Nanobody variants against a gammaproteobacterial PilZ domain-containing protein

Target sequence: MLDYAEKRDFVRMEMDCPARFRISGQPQLATGIVRNLSSSGLLLEFDQELATGTELALEILPGKSITPPFAAILSVIRSSPMEHANFSIACAIERILGEKDTGPDFP

Starting nanobody (VHH): QVQLVESGGGLVQAGGSLRLSCAASGSDFRILIMGWYRQAPGKQRELVAAITSFGSTDYGDFVKGRFTISRGNAKNTVYLQMNSLSVEDTAVYYCAALAVLPDYELKDYWGQGTQVTVSS

The two are predicted to dock like this:
Amino acid sequence: MLDYAEKRDFVRMEMDCPARFRISGQPQLATGIVRNLSSSGLLLEFDQELATGTELALEILPGKSITPPFAAILSVIRSSPMEHANFSIACAIERILGEKDTGPDFP
Amino acid sequence: QVQLVESGGGLVQAGGSLRLSCAASGSDFRILIMGWYRQAPGKQRELVAAITSFGSTDYGDFVKGRFTISRGNAKNTVYLQMNSLSVEDTAVYYCAALAVLPDYELKDYWGQGTQVTVSS
Repeated sequence: MLDYAEKRDFVRMEMDCPARFRISGQPQLATGIVRNLSSSGLLLEFDQELATGTELALEILPGKSITPPFAAILSVIRSSPMEHANFSIACAIERILGEKDTGPDFP
Repeated sequence: QVQLVESGGGLVQAGGSLRLSCAASGSDFRILIMGWYRQAPGKQRELVAAITSFGSTDYGDFVKGRFTISRGNAKNTVYLQMNSLSVEDTAVYYCAALAVLPDYELKDYWGQGTQVTVSS
């Protein structure tokens, strides 16, 4: 069950996908795990709390596939603490990015 | 808008196999997730299998390796290979997709459903 908004009839999918992301206004590249994806957005597991409204540039790394990575601009809806000092971070997808939106240094 | 068209349902004996297919058509969309849900009479709709545009897959716990979702060679087409079917698999199977529309809206789309009936 998704941690944000209990919305019925949404197509949703659970996953364990490594992701790289950059918090708006910060130069450091961060990593996390995308835990699920739906029309409401995605759930990111990360070891820091992020404030509501924080903007992220995020890329889900392709596993064993040669398909292009999923890339998007996200905004944080909420952070919820979880085990081992990690946070479950619900994110809205603000914009899906294609190849011409992402350079080699993206996110 | 996006239209989903399913095919491949029908009647099959227990232990048998079926292959469902679904194609998405329309203009100005990009598929993010595509897959299959099912609903038996008196039960809630449940995930059977889904695949993302970036290659991740998910299966309902009841699948237990019997079903395989795959992408077709044709754009925006998925298949569900269903093997070792049992009476408990009898349901209407719906193709479903999460699509990105031009205004960055994410929207769910559902097919009309195809009946799968497994007889003993």

The site on this PilZ protein includes a loop from Arg8 to Met15, a hydrophobic patch around Cys17, Leu37, Ile60 and Phe70, and a strand carrying Arg95 and Ile96. Everything said here about binding, structures and outcomes alike, comes from computational prediction rather than measurement.

Each round modifies the reference, meaning the best design so far. Numbering runs sequentially along each chain, with no antibody scheme, and residues belong to the binder unless marked as the target's.

1. Ser53 to Asn in CDR2 comes with Tyr104 to Gln in CDR3. The serine grazes target Thr67, and the tyrosine rests against target Arg95. With both swaps, the nanobody is predicted to bind better and becomes the reference. Asn53 brushes target Pro62 and Ser65, while Gln104 meets target Ile96. Glutamine may suit that strand better, though this round cannot separate the swaps.

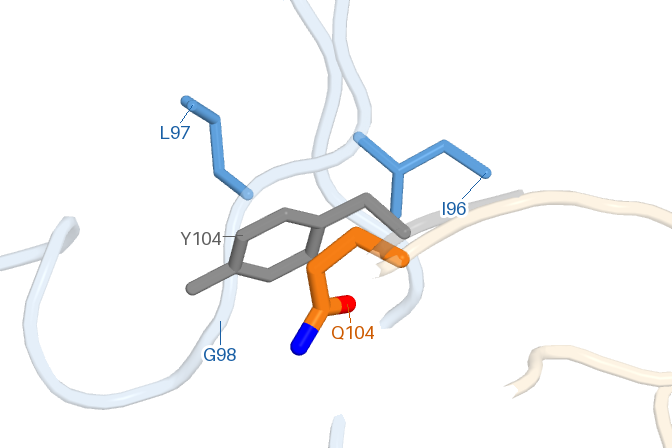
Tyr104 to Gln near target Ile96, Leu97 and Gly98 (blue), with the old side chain (gray) overlaid on the pose of the new one (orange). Throughout, dashed lines are the polar contacts of just the one model drawn; the discussion ignores those that don't recur across predictions.

2. Ile33 to Trp in CDR1 is paired with Ala96 to Val in CDR3. Ile33 contacts target Val11, Met13 and Leu37, and Ala96 just reaches target Val11. Introducing the pair lowers predicted affinity. Val96 sits against target Val11, while Trp33 trades target Leu37 for Arg12. Phe54, Leu98 and Asp108 also lose contacts, suggesting that the added bulk disturbs the surrounding fit.

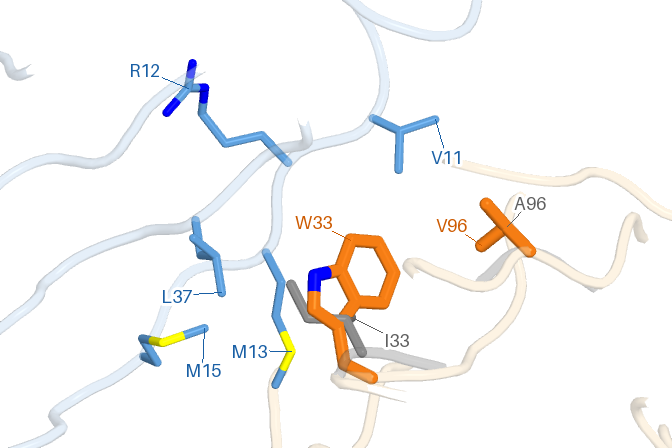
Ile33 to Trp and Ala96 to Val, with target Val11, Arg12, Met13 and Leu37.

3. Leu32 to Ile changes a CDR1 contact with target Phe70, and Ile51 to Val trims a CDR2 residue that skims target Met13. The computed verdict is improved binding, and both swaps join the reference. Their own contacts stay the same, but Gln104 and Asp108 gain hydrogen bonds to the target backbone at Ile96 and Phe10, respectively. The benefit may come from a subtle change in seating.

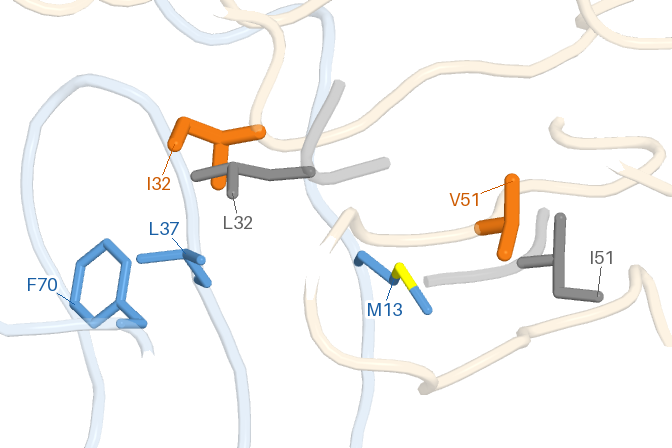
Leu32 to Ile and Ile51 to Val, with target Met13, Leu37 and Phe70.

4. Ala50 to Met and Thr57 to Tyr enlarge CDR2 residues that lightly touch target Met13. With these swaps, the nanobody is expected to bind about equally well, so the reference stays. Met50 lies against target Val11 and Met13, but Asp58 and Gln104 lose hydrogen bonds to the target backbone, possibly offsetting the extra packing.

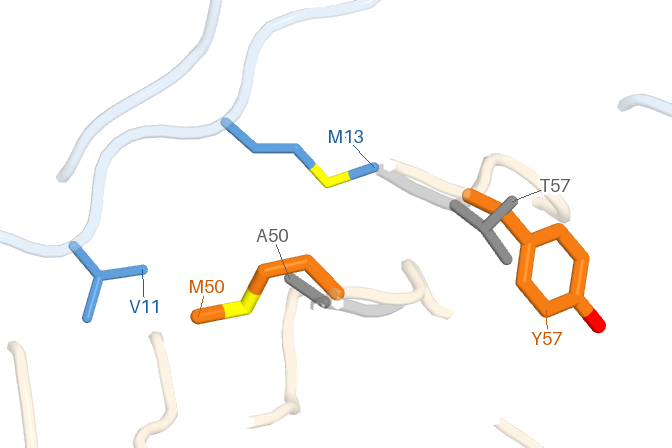
Ala50 to Met and Thr57 to Tyr beside target Val11 and Met13.

5. Ala96 to Ile accompanies Asp108 to Trp in CDR3. Ala96 grazes target Val11. Asp108 contacts that valine, hydrogen-bonds to the backbone of target Phe10 and sits near the like charge of target Asp9. Introducing both decreases modelled affinity. Ile96 adds little contact, and although Trp108 bonds to the backbone of target Val11, framework Tyr37 loses its bond to the backbone of target Arg12. Disturbing this loop may cost more than removing the charge saves.

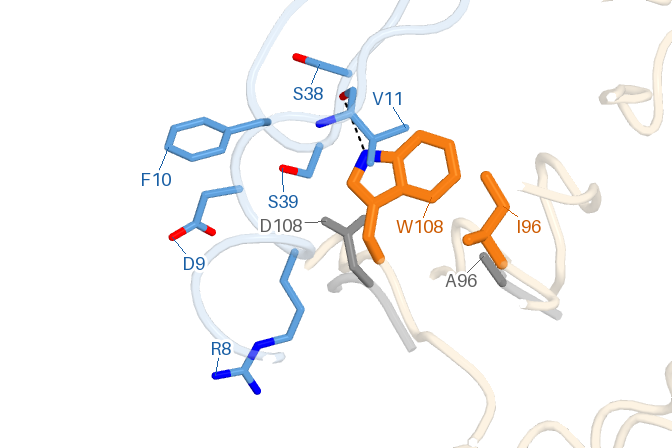
Ala96 to Ile and Asp108 to Trp, with target Asp9, Phe10, Val11 and Ser39.

6. Asp108 to Trp is now made alone, replacing the same contacts with target Phe10 and Val11. The predicted verdict is sharply reduced binding. Trp108 touches target Val11 without a hydrogen bond, Tyr37 again loses its bond, and Ile33 loses target Val11. The indole seems to fit this loop poorly, and Ile96 may have softened the damage in round 5.

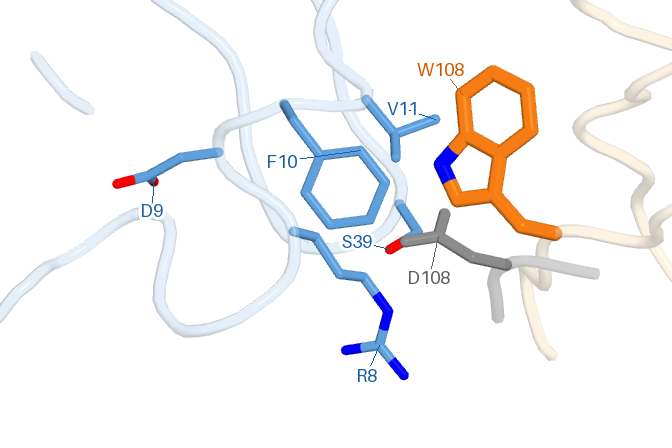
Asp108 to Trp beside target Arg8, Asp9, Phe10 and Val11.

7. Phe54 to Gly and Asp58 to Asn both alter CDR2. Phe54 nestles among target Met15, Cys17, Leu37, Ile60 and Phe70, while Asp58 contacts target Met13 and bonds to the backbone of target Glu14. With both made, the nanobody is predicted to bind far worse. Asn58 keeps that bond, but Gly54 only skims a neighbouring target loop and the pose shifts. Vacating the hydrophobic patch is the likelier cause, though it is not isolated.

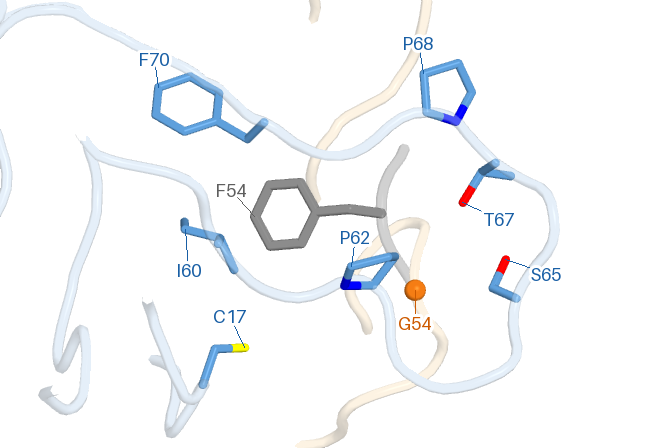
Phe54 to Gly, with target Cys17, Ile60, Pro62 and Phe70.

8. Phe54 to Leu replaces the ring in that patch, and Gln104 to Leu replaces a residue that contacts target Arg95 and bonds to the backbone of target Ile96. Introducing them reduces expected affinity. Leu54 meets target Pro62 instead of the patch, and Leu104 touches target Ile96 without the bond. Either loss could matter, and hydrophobicity alone apparently does not reproduce the ring's reach.

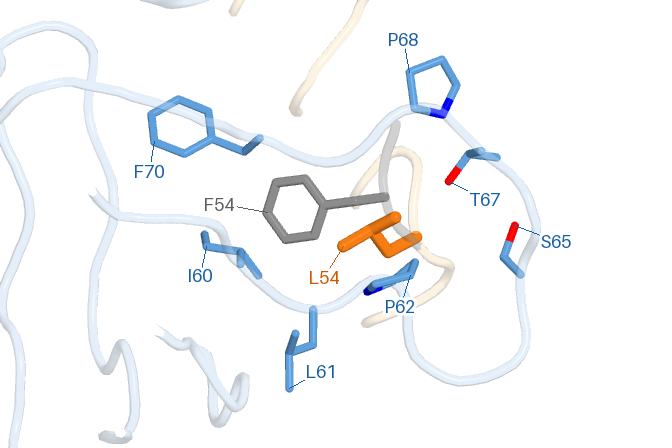
Phe54 to Leu, with target Ile60, Pro62, Pro68 and Phe70.

9. Gln104 to Leu, at the target's Arg95 and Ile96, is combined with Glu105 to Thr, at a CDR3 position with no lasting target contact. The computed verdict is essentially unchanged binding, and the pair is not kept. Leu104 lies against target Leu97 and Gly98, while Thr105 stays off the target. The swaps could each be neutral or could cancel out.

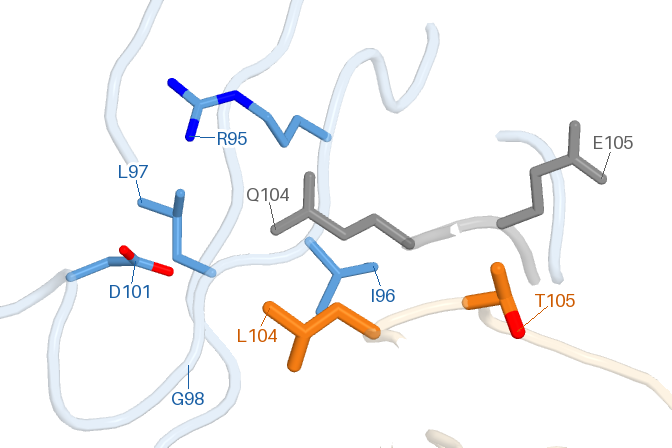
Gln104 to Leu and Glu105 to Thr, with target Arg95, Ile96, Leu97 and Gly98.

10. Asn53 to Ser restores the starting residue where the reference has no persistent target contact. The nanobody is predicted to bind about as well, so Asn53 stays. Ser53 merely brushes target Thr67. This indifference hints that Gln104 drove the gain in round 1.

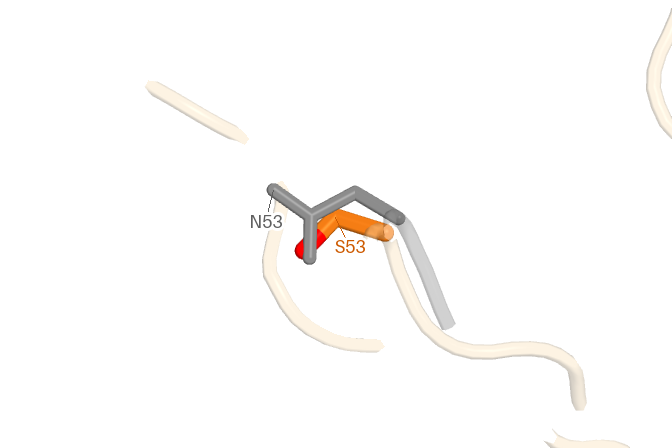
Asn53 to Ser, with no target residue near enough to draw.

11. Ile33 to Leu comes with Gly55 to Tyr in CDR2. Ile33 spans target Val11, Met13 and Leu37, whereas Gly55 has no regular partner. Introducing the pair lowers computed affinity. Tyr55 reaches target Ser65 and Thr67, but Leu33 retains only target Met13. Isoleucine's branching may fit better here, although the tyrosine could also contribute to the loss.

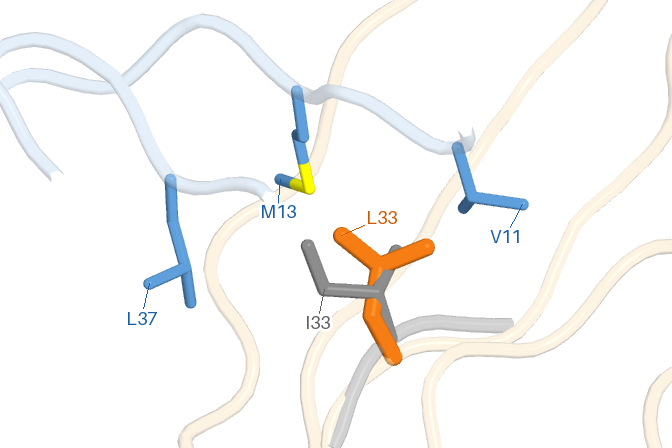
Ile33 to Leu beside target Val11, Met13 and Leu37.

12. Arg30 to Glu reverses a CDR1 charge at the fringe of target Ile96 to Gly98, and Asp58 to Leu changes the partner of target Met13 and Glu14. The modelled verdict is greatly reduced binding. Glu30 makes no lasting contact, and Leu58 touches both target residues without the backbone hydrogen bond. The missing bond, the charge reversal or both may be responsible.

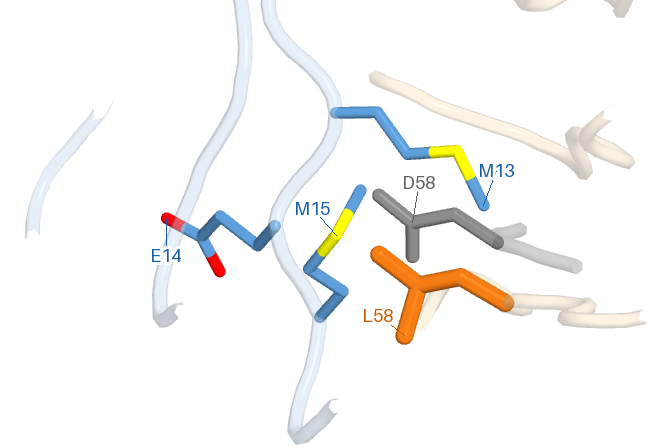
Asp58 to Leu beside target Met13, Glu14 and Met15.

13. Asp58 to Phe, again at target Met13 and Glu14, is paired with Leu98 to Tyr, where CDR3 rests on target Ser38 and Ser39. With these swaps, the nanobody is expected to bind far worse. No reliable pose emerges, so crowding by the rings is only a guess.

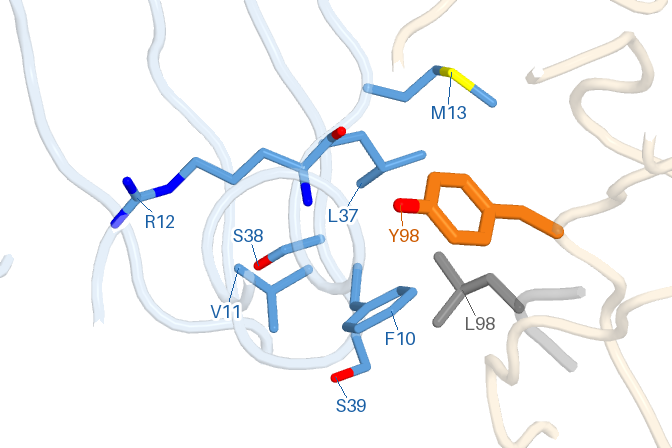
Leu98 to Tyr, with target Val11, Leu37, Ser38 and Ser39.

14. Leu106 to Phe and Asp108 to Tyr both change CDR3. Leu106 contacts target Ser39 and Ile96, and Asp108 engages target Phe10 and Val11. Introducing them cuts predicted affinity steeply. The complex is too uncertain to read contacts from, though the result echoes the trouble with an aromatic residue at position 108 in round 6.

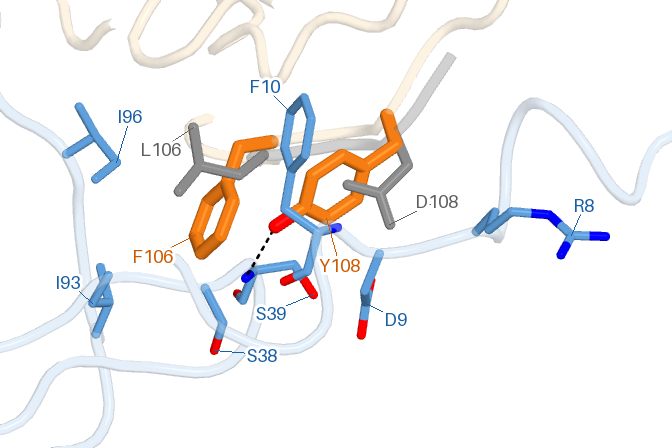
Leu106 to Phe and Asp108 to Tyr, with target Asp9, Phe10, Ser39 and Ile96.

15. Ser56 to Thr adds a methyl group where CDR2 grazes target Met13 and Cys17. The predicted verdict is roughly unchanged binding, and the reference stands. Thr56 sits more snugly against both, but Asp108 loses its bond to the backbone of target Phe10, perhaps balancing the gain.

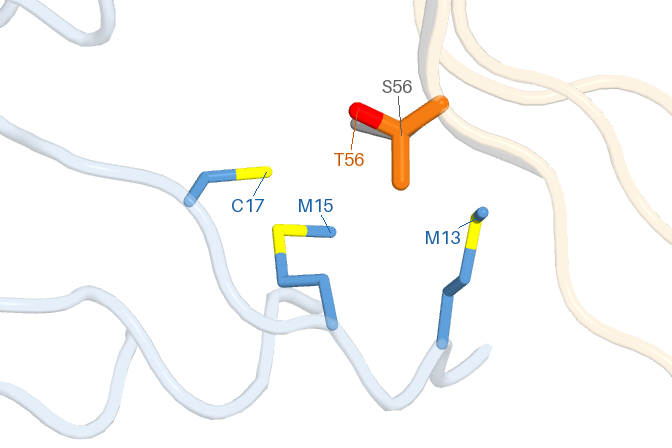
Ser56 to Thr beside target Met13, Met15 and Cys17.

16. Ile33 to Ala shortens the residue spanning target Val11, Met13 and Leu37, while Gln104 to Tyr restores the starting residue beside target Arg95 and Ile96. With both made, the nanobody is predicted to bind far worse. Ala33 keeps only target Met13, Tyr104 touches target Ile96 and Gly98 without a hydrogen bond, and the pose shifts. Loosening separate parts of the interface together probably explains the drop.

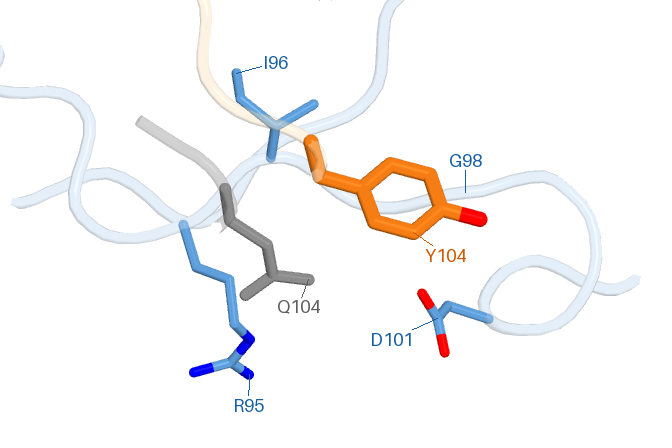
Gln104 to Tyr, with target Arg95, Ile96, Gly98 and Asp101.

17. Glu105 to Thr, made alone, replaces a residue with no stable target contact. Introducing it raises predicted affinity, and it joins the reference. Thr105 also stays off the target, but neighbouring Gln104 gains a backbone-to-backbone hydrogen bond with target Ile96. Threonine favors extended backbones and may help CDR3 align with that strand. The comparison with round 9 suggests that Leu104 cancels this benefit.

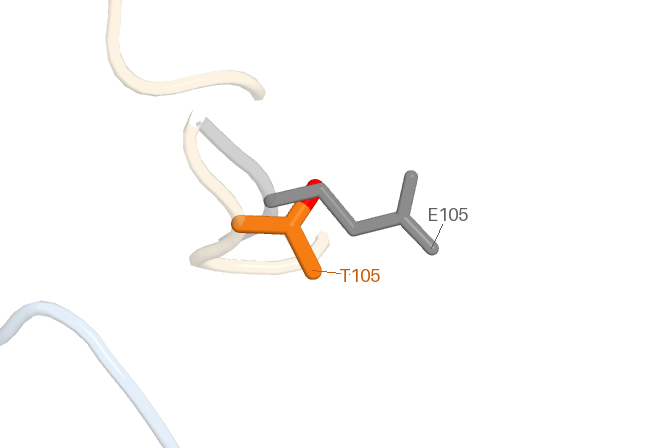
Glu105 to Thr, with no target residue close enough to show.

The best design is the one from round 17, predicted to bind far better than the start. It carries Leu32 to Ile, Ile51 to Val, Ser53 to Asn, Tyr104 to Gln and Glu105 to Thr, and its interface is modelled with confidence.

Final sequence: QVQLVESGGGLVQAGGSLRLSCAASGSDFRIIIMGWYRQAPGKQRELVAAVTNFGSTDYGDFVKGRFTISRGNAKNTVYLQMNSLSVEDTAVYYCAALAVLPDQTLKDYWGQGTQVTVSS

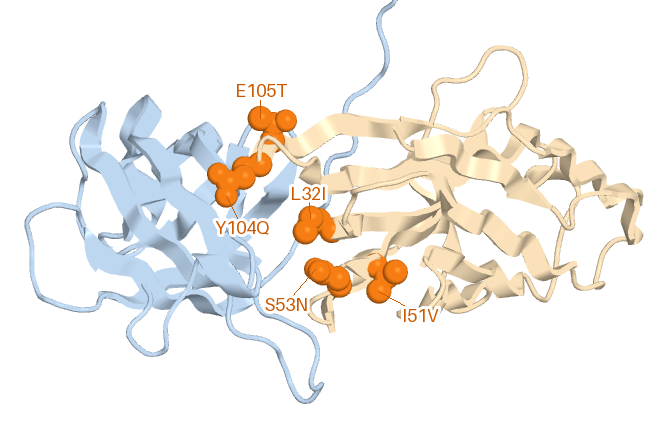
The final complex, with the target pale blue, the binder pale orange and side chains that differ from the start as orange spheres.

For this target, the predictions favor closely fitted hydrophobic side chains at the centre. That means an aromatic Phe54 in the patch around target Ile60 and Phe70, a branched Ile33 across target Val11, Met13 and Leu37, and Ile32 against target Phe70. Aliphatic Leu98, Val100 and Leu106 cover target Ser38, Ser39 and Ile96.

Around that centre, they favor polar residues that hydrogen-bond to the target's backbone: Tyr37 to target Arg12, Asp58 to target Glu14, Asp108 to target Phe10 or Val11, and Gln104 to target Ile96. In the final model Gln104 also bonds to target Arg95 and Asp101, with Thr105 apparently helping indirectly. Positions 53 and 56 tolerate the small polar alternatives tried.

The clearest thing to avoid is a bulky aromatic at position 108. Reshaping Ile33, removing the ring at 54 and making 58 hydrophobic also look unfavorable, though that evidence comes from paired swaps. Extra packing brings no predicted gain in the rounds where it comes at the expense of hydrogen bonds to the target's backbone.